Designing a nanobody against a molybdopterin synthase sulfur carrier subunit

The target is the sulfur carrier subunit of bacterial molybdopterin synthase, a small protein that delivers sulfur during molybdenum cofactor synthesis. The site spans a face of its β-sheet, the neighboring loops and the C-terminal tail. All structures and outcomes here are computed predictions, and none comes from an assay.

Target sequence: MKNKVLFFGILEDIVGSKELIISESNSSDELLKNIKKQYPELENKTFQIAVNQQIINTNTTLNDGDEIALLPPFAGG

Starting nanobody: DVQLVESGGGLVQPGGSLRLSCAASESISSLLEIAWYRQGPGEQRELVAVIFGERIKQYADSVKGRFTISRDNAKNMVYLLMSNLRPEDTAVYYCNRYYGEPWGQGTQVTVSS

Here is the predicted structure of the unmutated complex.
């Protein structure tokens, strides 16, 4: 299973890329764990997640080819 | 570099409406995050609205329900439709990439009787 992950704002700067392909994740929580393992600085950041352009608030099952977006917080703090 | 130019500001009465335009010098389809900011007299610039991709939109609490951000990639335009305007919406409005620099000249919106 492979999913394209898009990074917006400061998250793109942290990752060094606008997009990555993440493999072997069956849920949004699992996908986040994999990304944070590769990019530990993300553990200290607040962000929202969208699956197929819809913001999610709970752990969500992912299908092959689902597009994920990591969004910085609105007011930046 | 893509340049973003703001327009559509003006003087409007409280309760009125105004649509701001953000014109890009080249295609905006590669710009996945575009935002409107505003800076009132003596204030710091604040984020008003942002659009990520085609449909993900977020707004400051102070404008939620009154302002709408949209984009038209075919016309290389981003818009901010402002309705039910209040005196506190008076500011210079800027469009930019989310977290982007440099800033343009902006467009002045004045809400007054």
């Amino acid at each position: 299973m492979k999913n394209k992950v898009l990074f917006f704002g400061i998250l793109e700067d942290i990752v060094g890329s606008k997009e990555l392909i993440i493999s072997e994740s069956n849920s949004s929580d699992e996908l986040l764990k994999n990304i944070k393992k590769q990019y530990p600085e993300l553990e200290n950041k607040t962000f929202q997640i969208a699956v197929n352009q819809q913001i999610i608030n709970t752990n969500t099952t992912l299908n092959d080819g689902d597009e994920i977006a990591l969004l910085p917080p609105f007011a930046g703090g | 570099d893509v340049q973003l130019v703001e327009s559509g500001g003006g003087l409007v009465q409280p309760g009125g409406s105004l649509r701001l335009s953000c014109a890009a010098s080249e295609s905006i389809s590669s710009l996945l995050e575009i935002a409107w900011y505003r800076q009132g007299p003596g204030e710091q610039r604040e984020l008003v609205a942002v659009i990520f991709g085609e449909r993900i939109k977020q707004y400051a609490d102070s404008v939620k329900g009154r302002f709408t951000i949209s984009r038209d990639n075919a016309k290389n335009m981003v818009y901010l439709l402002m309705s039910n305007l209040r005196p506190e919406d008076t500011a210079v409005y800027y469009c930019n990439r989310y977290y982007g620099e440099p800033w343009g000249q902006g467009t002045q919106v004045t809400v007054s009787s």

Residues are numbered sequentially along each chain, not by an antibody scheme. Substitutions are always in the binder, and each step is compared with the reference, the best design so far.

At the start, the binder's CDR1 residues Leu32 and Glu33 rest on target Phe8. In CDR2, Phe52 covers target Phe8, Leu71 and Pro72, while Ile56 meets target Gln53, Ile55 and Leu71. Binder Leu47, Val50, Gln58 and Ala60 surround target Phe74, and Tyr98 and Tyr99 of CDR3 lie against target Gly9.

The first step, L32I + F52I + Y59L + Y98K, ranks lower than the starting design. No reliable pose emerges. Three of the replaced side chains packed against target Phe8, Gly9, Leu71 or Pro72, so the design may lose too much nonpolar contact at once.

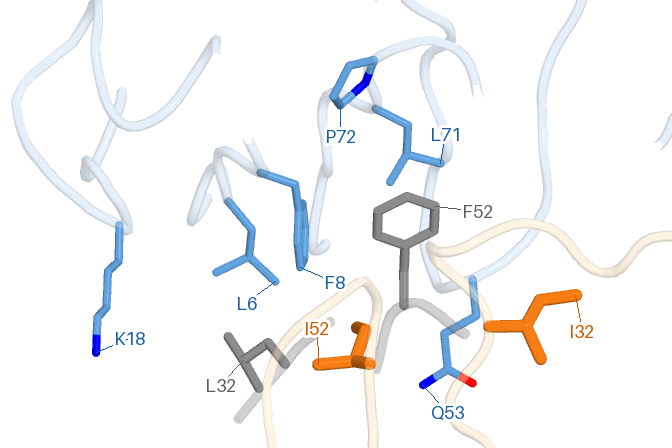
F52I and L32I near target Phe8, Leu71 and Pro72, with old side chains gray, new ones orange and target residues blue. The close-ups each come from a single predicted structure, whose polar contacts are dashed; the text goes by what most predictions agree on, which may be fewer bonds.

L32R + F52I ranks level with the reference, which stays. Where leucine only packed on target Phe8, Arg32 also reaches target Lys18, hydrogen-bonds to the backbone of Phe7 and Lys18, and forms a salt bridge with Glu12. Binder Ile52 keeps target Phe8 and Leu71 but loses Pro72. A gain and a loss may be canceling.

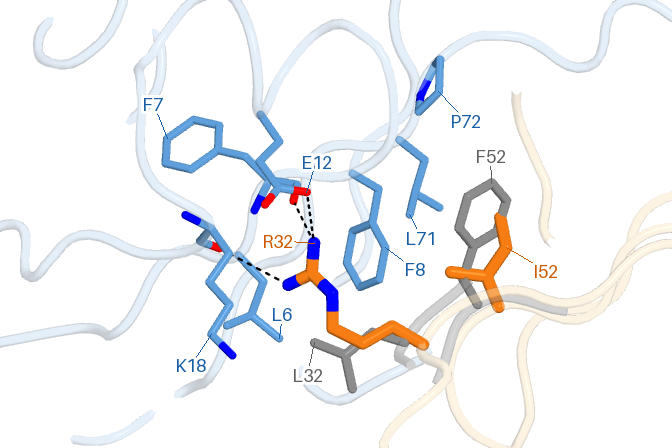
L32R and F52I with target Phe7, Phe8, Glu12, Lys18, Leu71 and Pro72.

L32R alone ranks higher and becomes the reference. Arginine suits this spot: its long stem packs on target Phe8 and Lys18, while its charged tip pairs with Glu12 and it hydrogen-bonds to the Phe7 backbone. The comparison with the previous step indicates that F52I was offsetting this benefit.

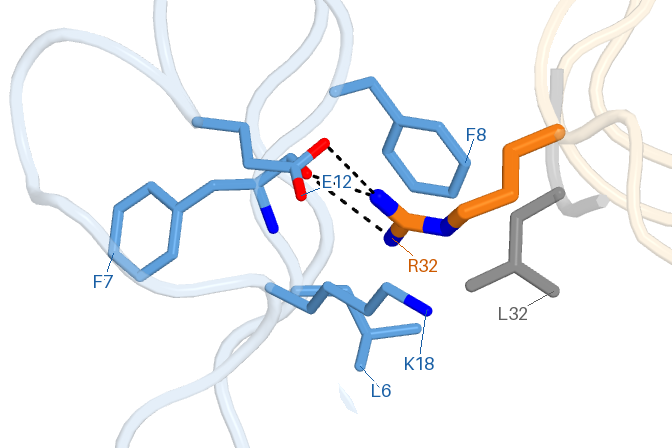
L32R with target Phe7, Phe8, Glu12 and Lys18.

With R32K + F52N + Y98N + Y99R, the design ranks far lower. The complex has no dependable pose. Lysine keeps the charge at binder position 32, but the aromatic rings that lay on target Phe8, Leu71 and Pro72 all give way to polar groups. The separate effects cannot be distinguished.

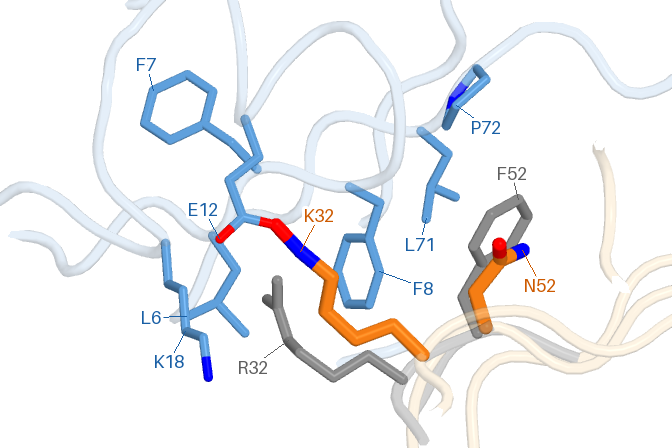
R32K and F52N near target Phe8, Glu12, Leu71 and Pro72.

F52K also ranks far lower. This substitution alone leaves the pose uncertain. It replaces a ring lying on target Phe8, Leu71 and Pro72 with a flexible, charged chain, and that nonpolar patch probably cannot compensate for burying a charge.

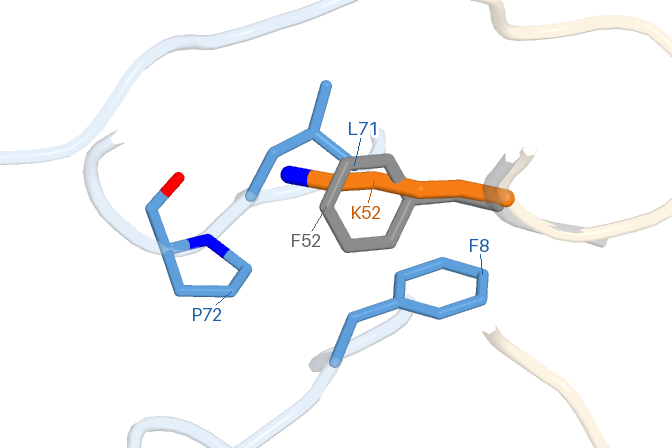
F52K, laid onto the earlier pose, with target Phe8, Leu71 and Pro72.

The step E33T + V50W + F52W + R55T ranks far below the reference. No convincing pose is found. Binder Val50 fitted against target Phe74 and Phe52 against the adjacent patch, so two tryptophans may crowd the interface. Binder Glu33's hydrogen bond to target Gly9 and Arg55's packing on target Gln53 are also at stake.

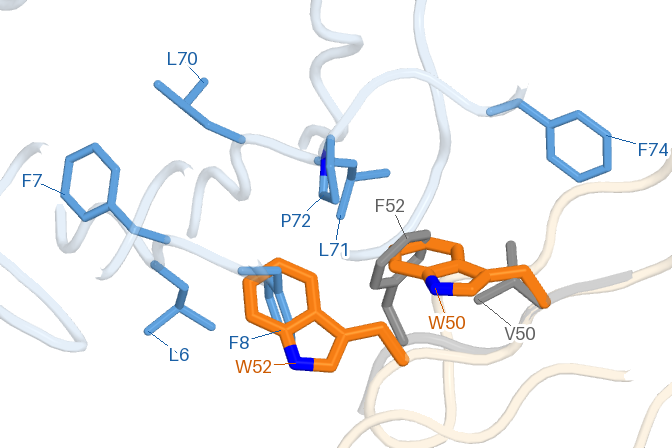
F52W and V50W, laid onto the earlier pose, with target Phe8, Leu71, Pro72 and Phe74.

Y98F leaves the rank essentially unchanged and is not kept. The ring still packs on target Pro72, but the tyrosine's hydrogen bonds to the backbone of target Pro73 and Phe74 disappear. They seem to add little here, perhaps because water can satisfy the same groups.

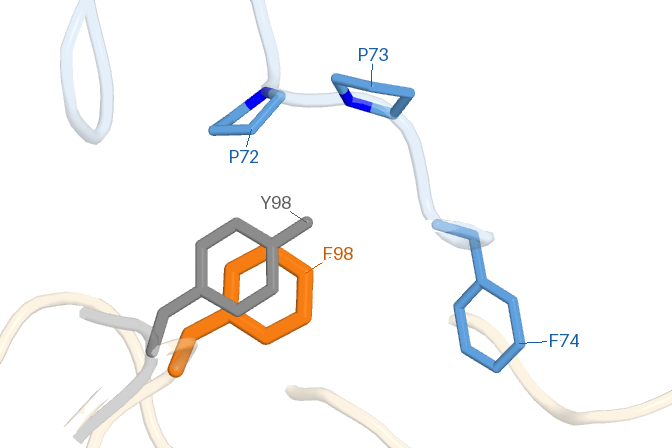
Y98F with target Pro72, Pro73 and Phe74.

E33R + G53I + R55N + Y59F ranks lower. Binder Glu33 sat near the like charge of target Glu12, so reversing it looks reasonable, yet Arg33 finds no stable contact and gives up those with target Phe8 and Gly9. Binder Ile53 finds none either, Asn55 only grazes target Gln53, and binder Phe52 and Tyr98 both come away from target Pro72.

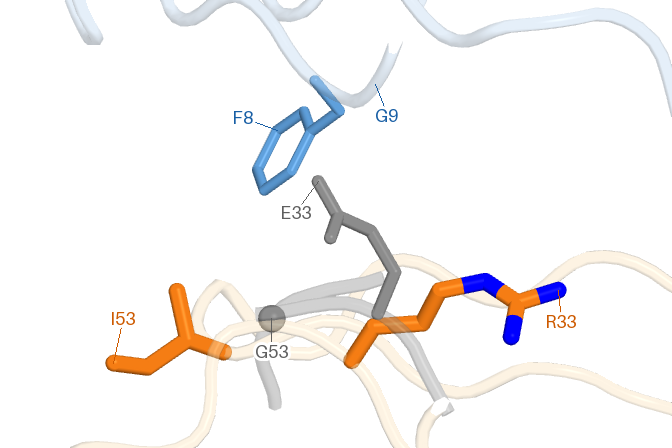
E33R and G53I with target Phe8 and Gly9.

After I56T, the design ranks lower. Isoleucine packed on target Gln53, Ile55 and Leu71, whereas threonine merely brushes them. Both side chains are β-branched, so the likely cause is threonine's smaller size and polar hydroxyl.

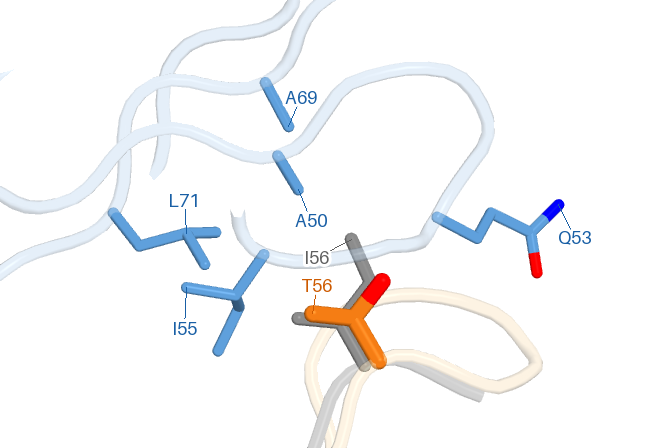
I56T with target Ala50, Gln53, Ile55 and Leu71.

G53A + Y98R ranks higher, and both substitutions are carried forward. Binder Ala53 lightly touches target Gln53 as well as Phe8, and binder Glu54 and Arg55 gain backbone hydrogen bonds to that glutamine. Alanine may steady CDR2 by restricting its backbone. Binder Arg98 hydrogen-bonds to the target Phe74 backbone but loses tyrosine's contacts with Pro72 and Pro73. Neither substitution can be credited alone.

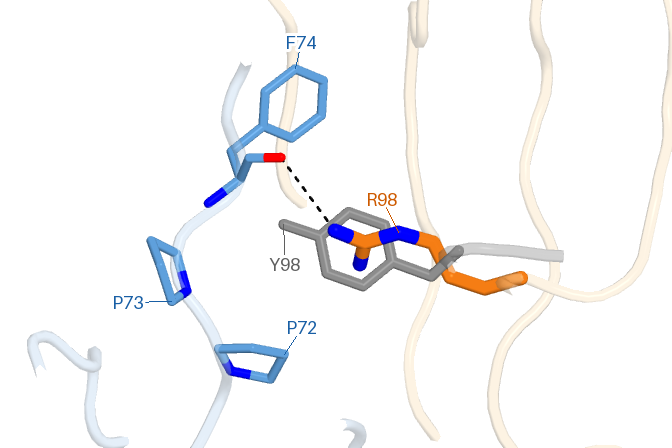
Y98R with target Pro72, Pro73 and Phe74.

R32M ranks lower than this new reference. Methionine is long and flexible but uncharged, and it holds no lasting contact. The salt bridge to target Glu12, the hydrogen bonds to Phe7 and Lys18 and the packing on Phe8 all vanish, suggesting that arginine's polar tip holds its stem in place.

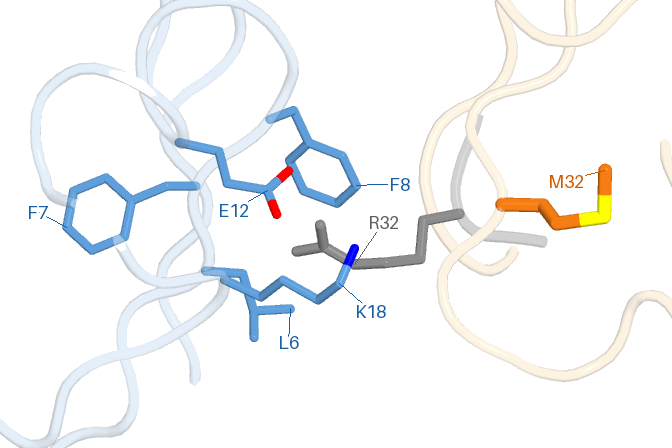
R32M with target Phe7, Phe8, Glu12 and Lys18.

For A53L + R55D + I56A + Y59L, the rank is far lower. Binder Leu53 gains packing on target Phe8, but Asp55 loses arginine's hold on target Gln53. Binder Ala56 reaches only target Leu71, leaving Ala50, Gln53 and Ile55 uncovered. These losses along CDR2 plausibly outweigh the new contacts.

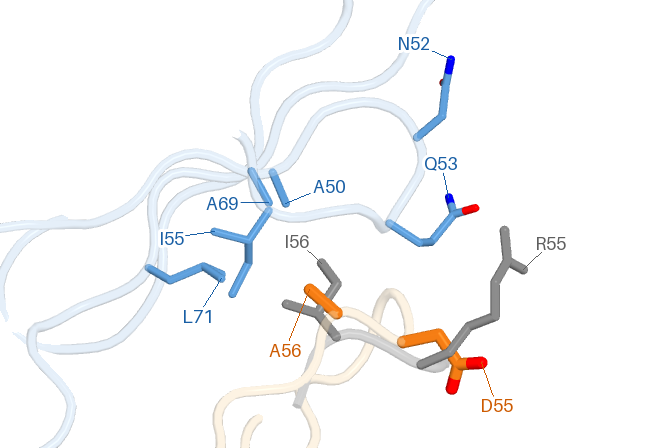
I56A and R55D with target Ala50, Gln53, Ile55 and Leu71.

S30D + I34L + F52W + A53L ranks higher and is adopted whole. Binder Trp52 covers target Phe8, Leu71 and Pro72 with a broader ring, and Leu53 packs on target Leu6, Phe8 and Gln53, where alanine hardly made contact. Binder Arg98 adds a hydrogen bond to the target Pro73 backbone, while Glu33 loses its bond to target Gly9. Binder positions 30 and 34 have no steady contact before or after. Fuller packing is a plausible explanation, though no substitution is isolated. F52W and A53L each appeared earlier in a lower-ranking combination, which shows how little a group's result says about one member.

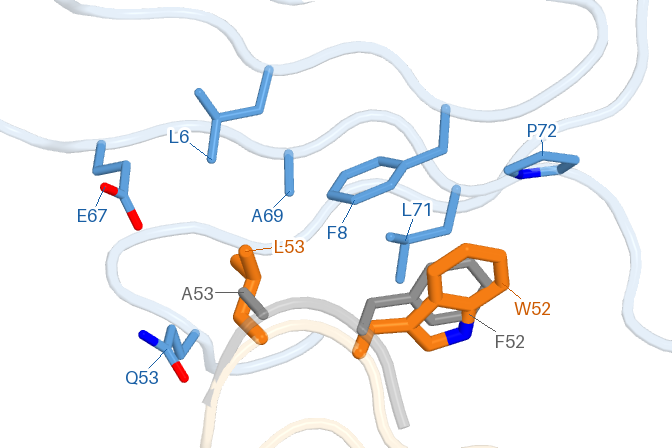
F52W and A53L with target Leu6, Phe8, Gln53, Leu71 and Pro72.

With I56D the design ranks far lower. It no longer has a well-defined pose. Isoleucine covered target Ala50, Gln53, Ile55 and Leu71, and a short carboxylate would be costly to strip of water on this largely nonpolar surface. The result agrees with the milder loss from threonine.

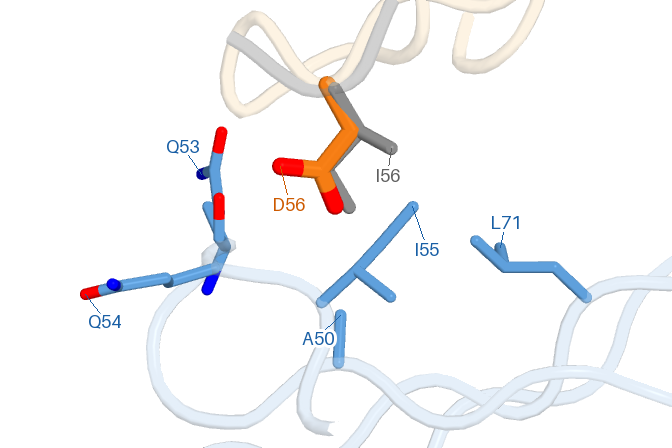
I56D, laid onto the earlier pose, with target Ala50, Gln53, Ile55 and Leu71.

R32D + V50A + Y59F + Y99W ranks far lower as well. Binder Asp32 forms a salt bridge with target Lys18, but gives up the one with Glu12 and arginine's backbone hydrogen bonds. In CDR3, Trp99 loses tyrosine's packing on target Gly9 and hydrogen bond to Gly77, and Arg98 loses its bonds to target Pro73 and Phe74. The new ion pair does not appear to repay these losses.

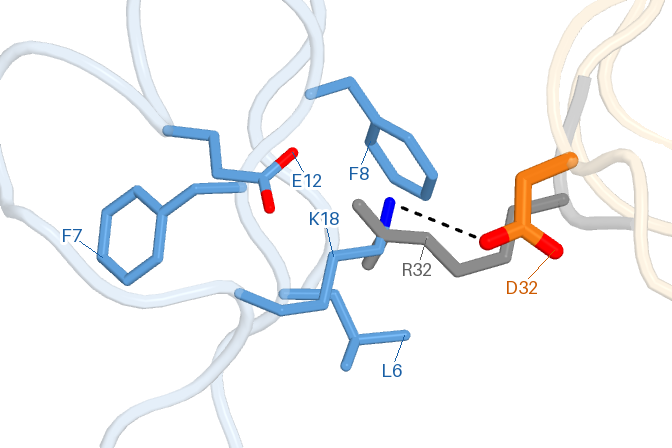
R32D with target Phe7, Phe8, Glu12 and Lys18.

L53Y yields a design that ranks far lower. The tyrosine gains a hydrogen bond to target Glu67 but leaves Phe8. Its neighbors also lose contacts: binder Glu54 and Arg55 drop hydrogen bonds to target Gln53 and Asn52, respectively, and binder Ile56 lifts off target Leu71. The rigid ring seems to displace the loop.

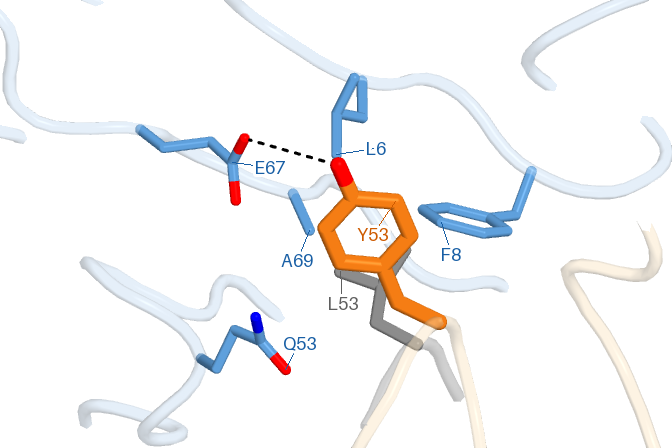
L53Y with target Leu6, Phe8, Gln53 and Glu67.

L53F + R98Y likewise ranks far lower. Binder Phe53 packs on target Leu6 and Phe8 but loses Gln53, and binder Arg55 and Ile56 lose the same contacts as in the previous step. Binder Tyr98 only skims the tail that arginine hydrogen-bonded to. The recurring pattern suggests that a ring fits position 53 poorly, although R98Y may contribute.

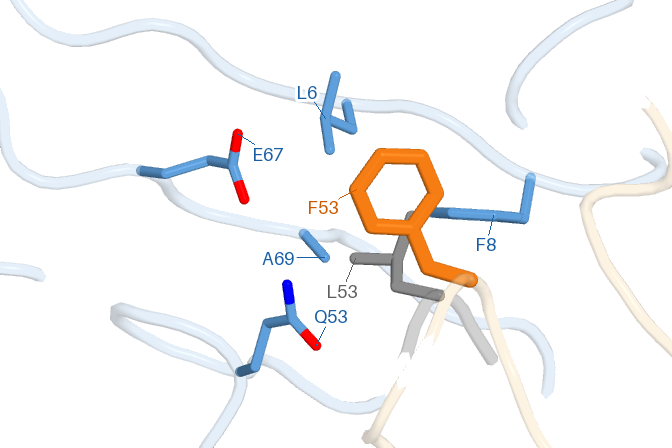
L53F with target Leu6, Phe8 and Gln53.

L53H + Y59I ranks far below the reference. Its pose is too uncertain to analyze. Binder Tyr59 only grazed target Phe74, so exchanging leucine for a polar ring beside target Leu6 and Phe8 is the more visible suspect, but Y59I could affect the nanobody's own structure.

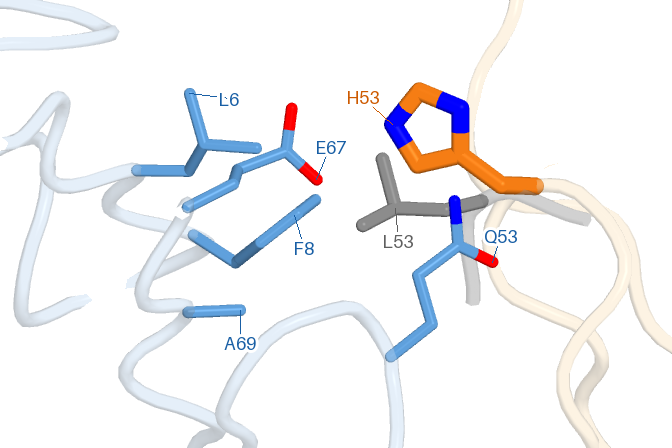
L53H, laid onto the earlier pose, with target Leu6, Phe8 and Gln53.

The best design therefore carries S30D + L32R + I34L + F52W + G53L + Y98R. It ranks far higher than the start, and its interface is predicted with confidence.

Final nanobody: DVQLVESGGGLVQPGGSLRLSCAASESISDLRELAWYRQGPGEQRELVAVIWLERIKQYADSVKGRFTISRDNAKNMVYLLMSNLRPEDTAVYYCNRRYGEPWGQGTQVTVSS

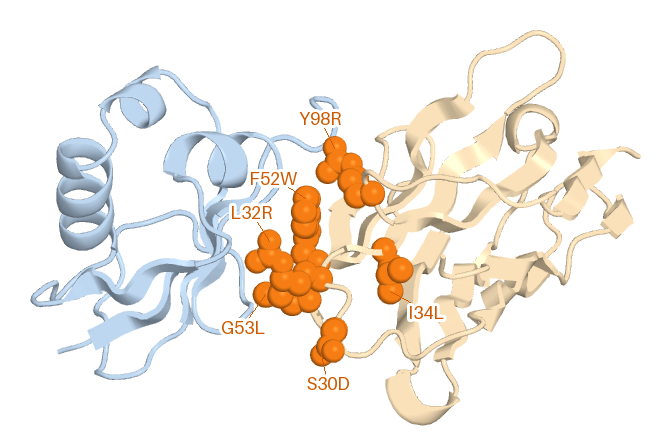
The final complex, with the target pale blue, the binder pale orange and side chains that differ from the start as orange spheres.

The predictions favor a binder with a nonpolar CDR2 core and polar contacts at its edges. Position 52 does best with a large aromatic side chain over target Phe8, Leu71 and Pro72. Leucine suits position 53, beside target Leu6 and Phe8, and isoleucine suits position 56, against target Ala50, Ile55 and Leu71. At position 32, arginine is favored, pairing with target Glu12 and bonding to the nearby backbone. The best design also keeps binder Arg55 on target Gln53, surrounds target Phe74 with Leu47, Val50, Gln58 and Ala60, and holds the target's tail with Arg98 and Tyr99, though the evidence for each of these is less direct. The predictions argue against lysine or isoleucine at 52, rings at 53, small or polar side chains at 56, and giving up arginine at 32.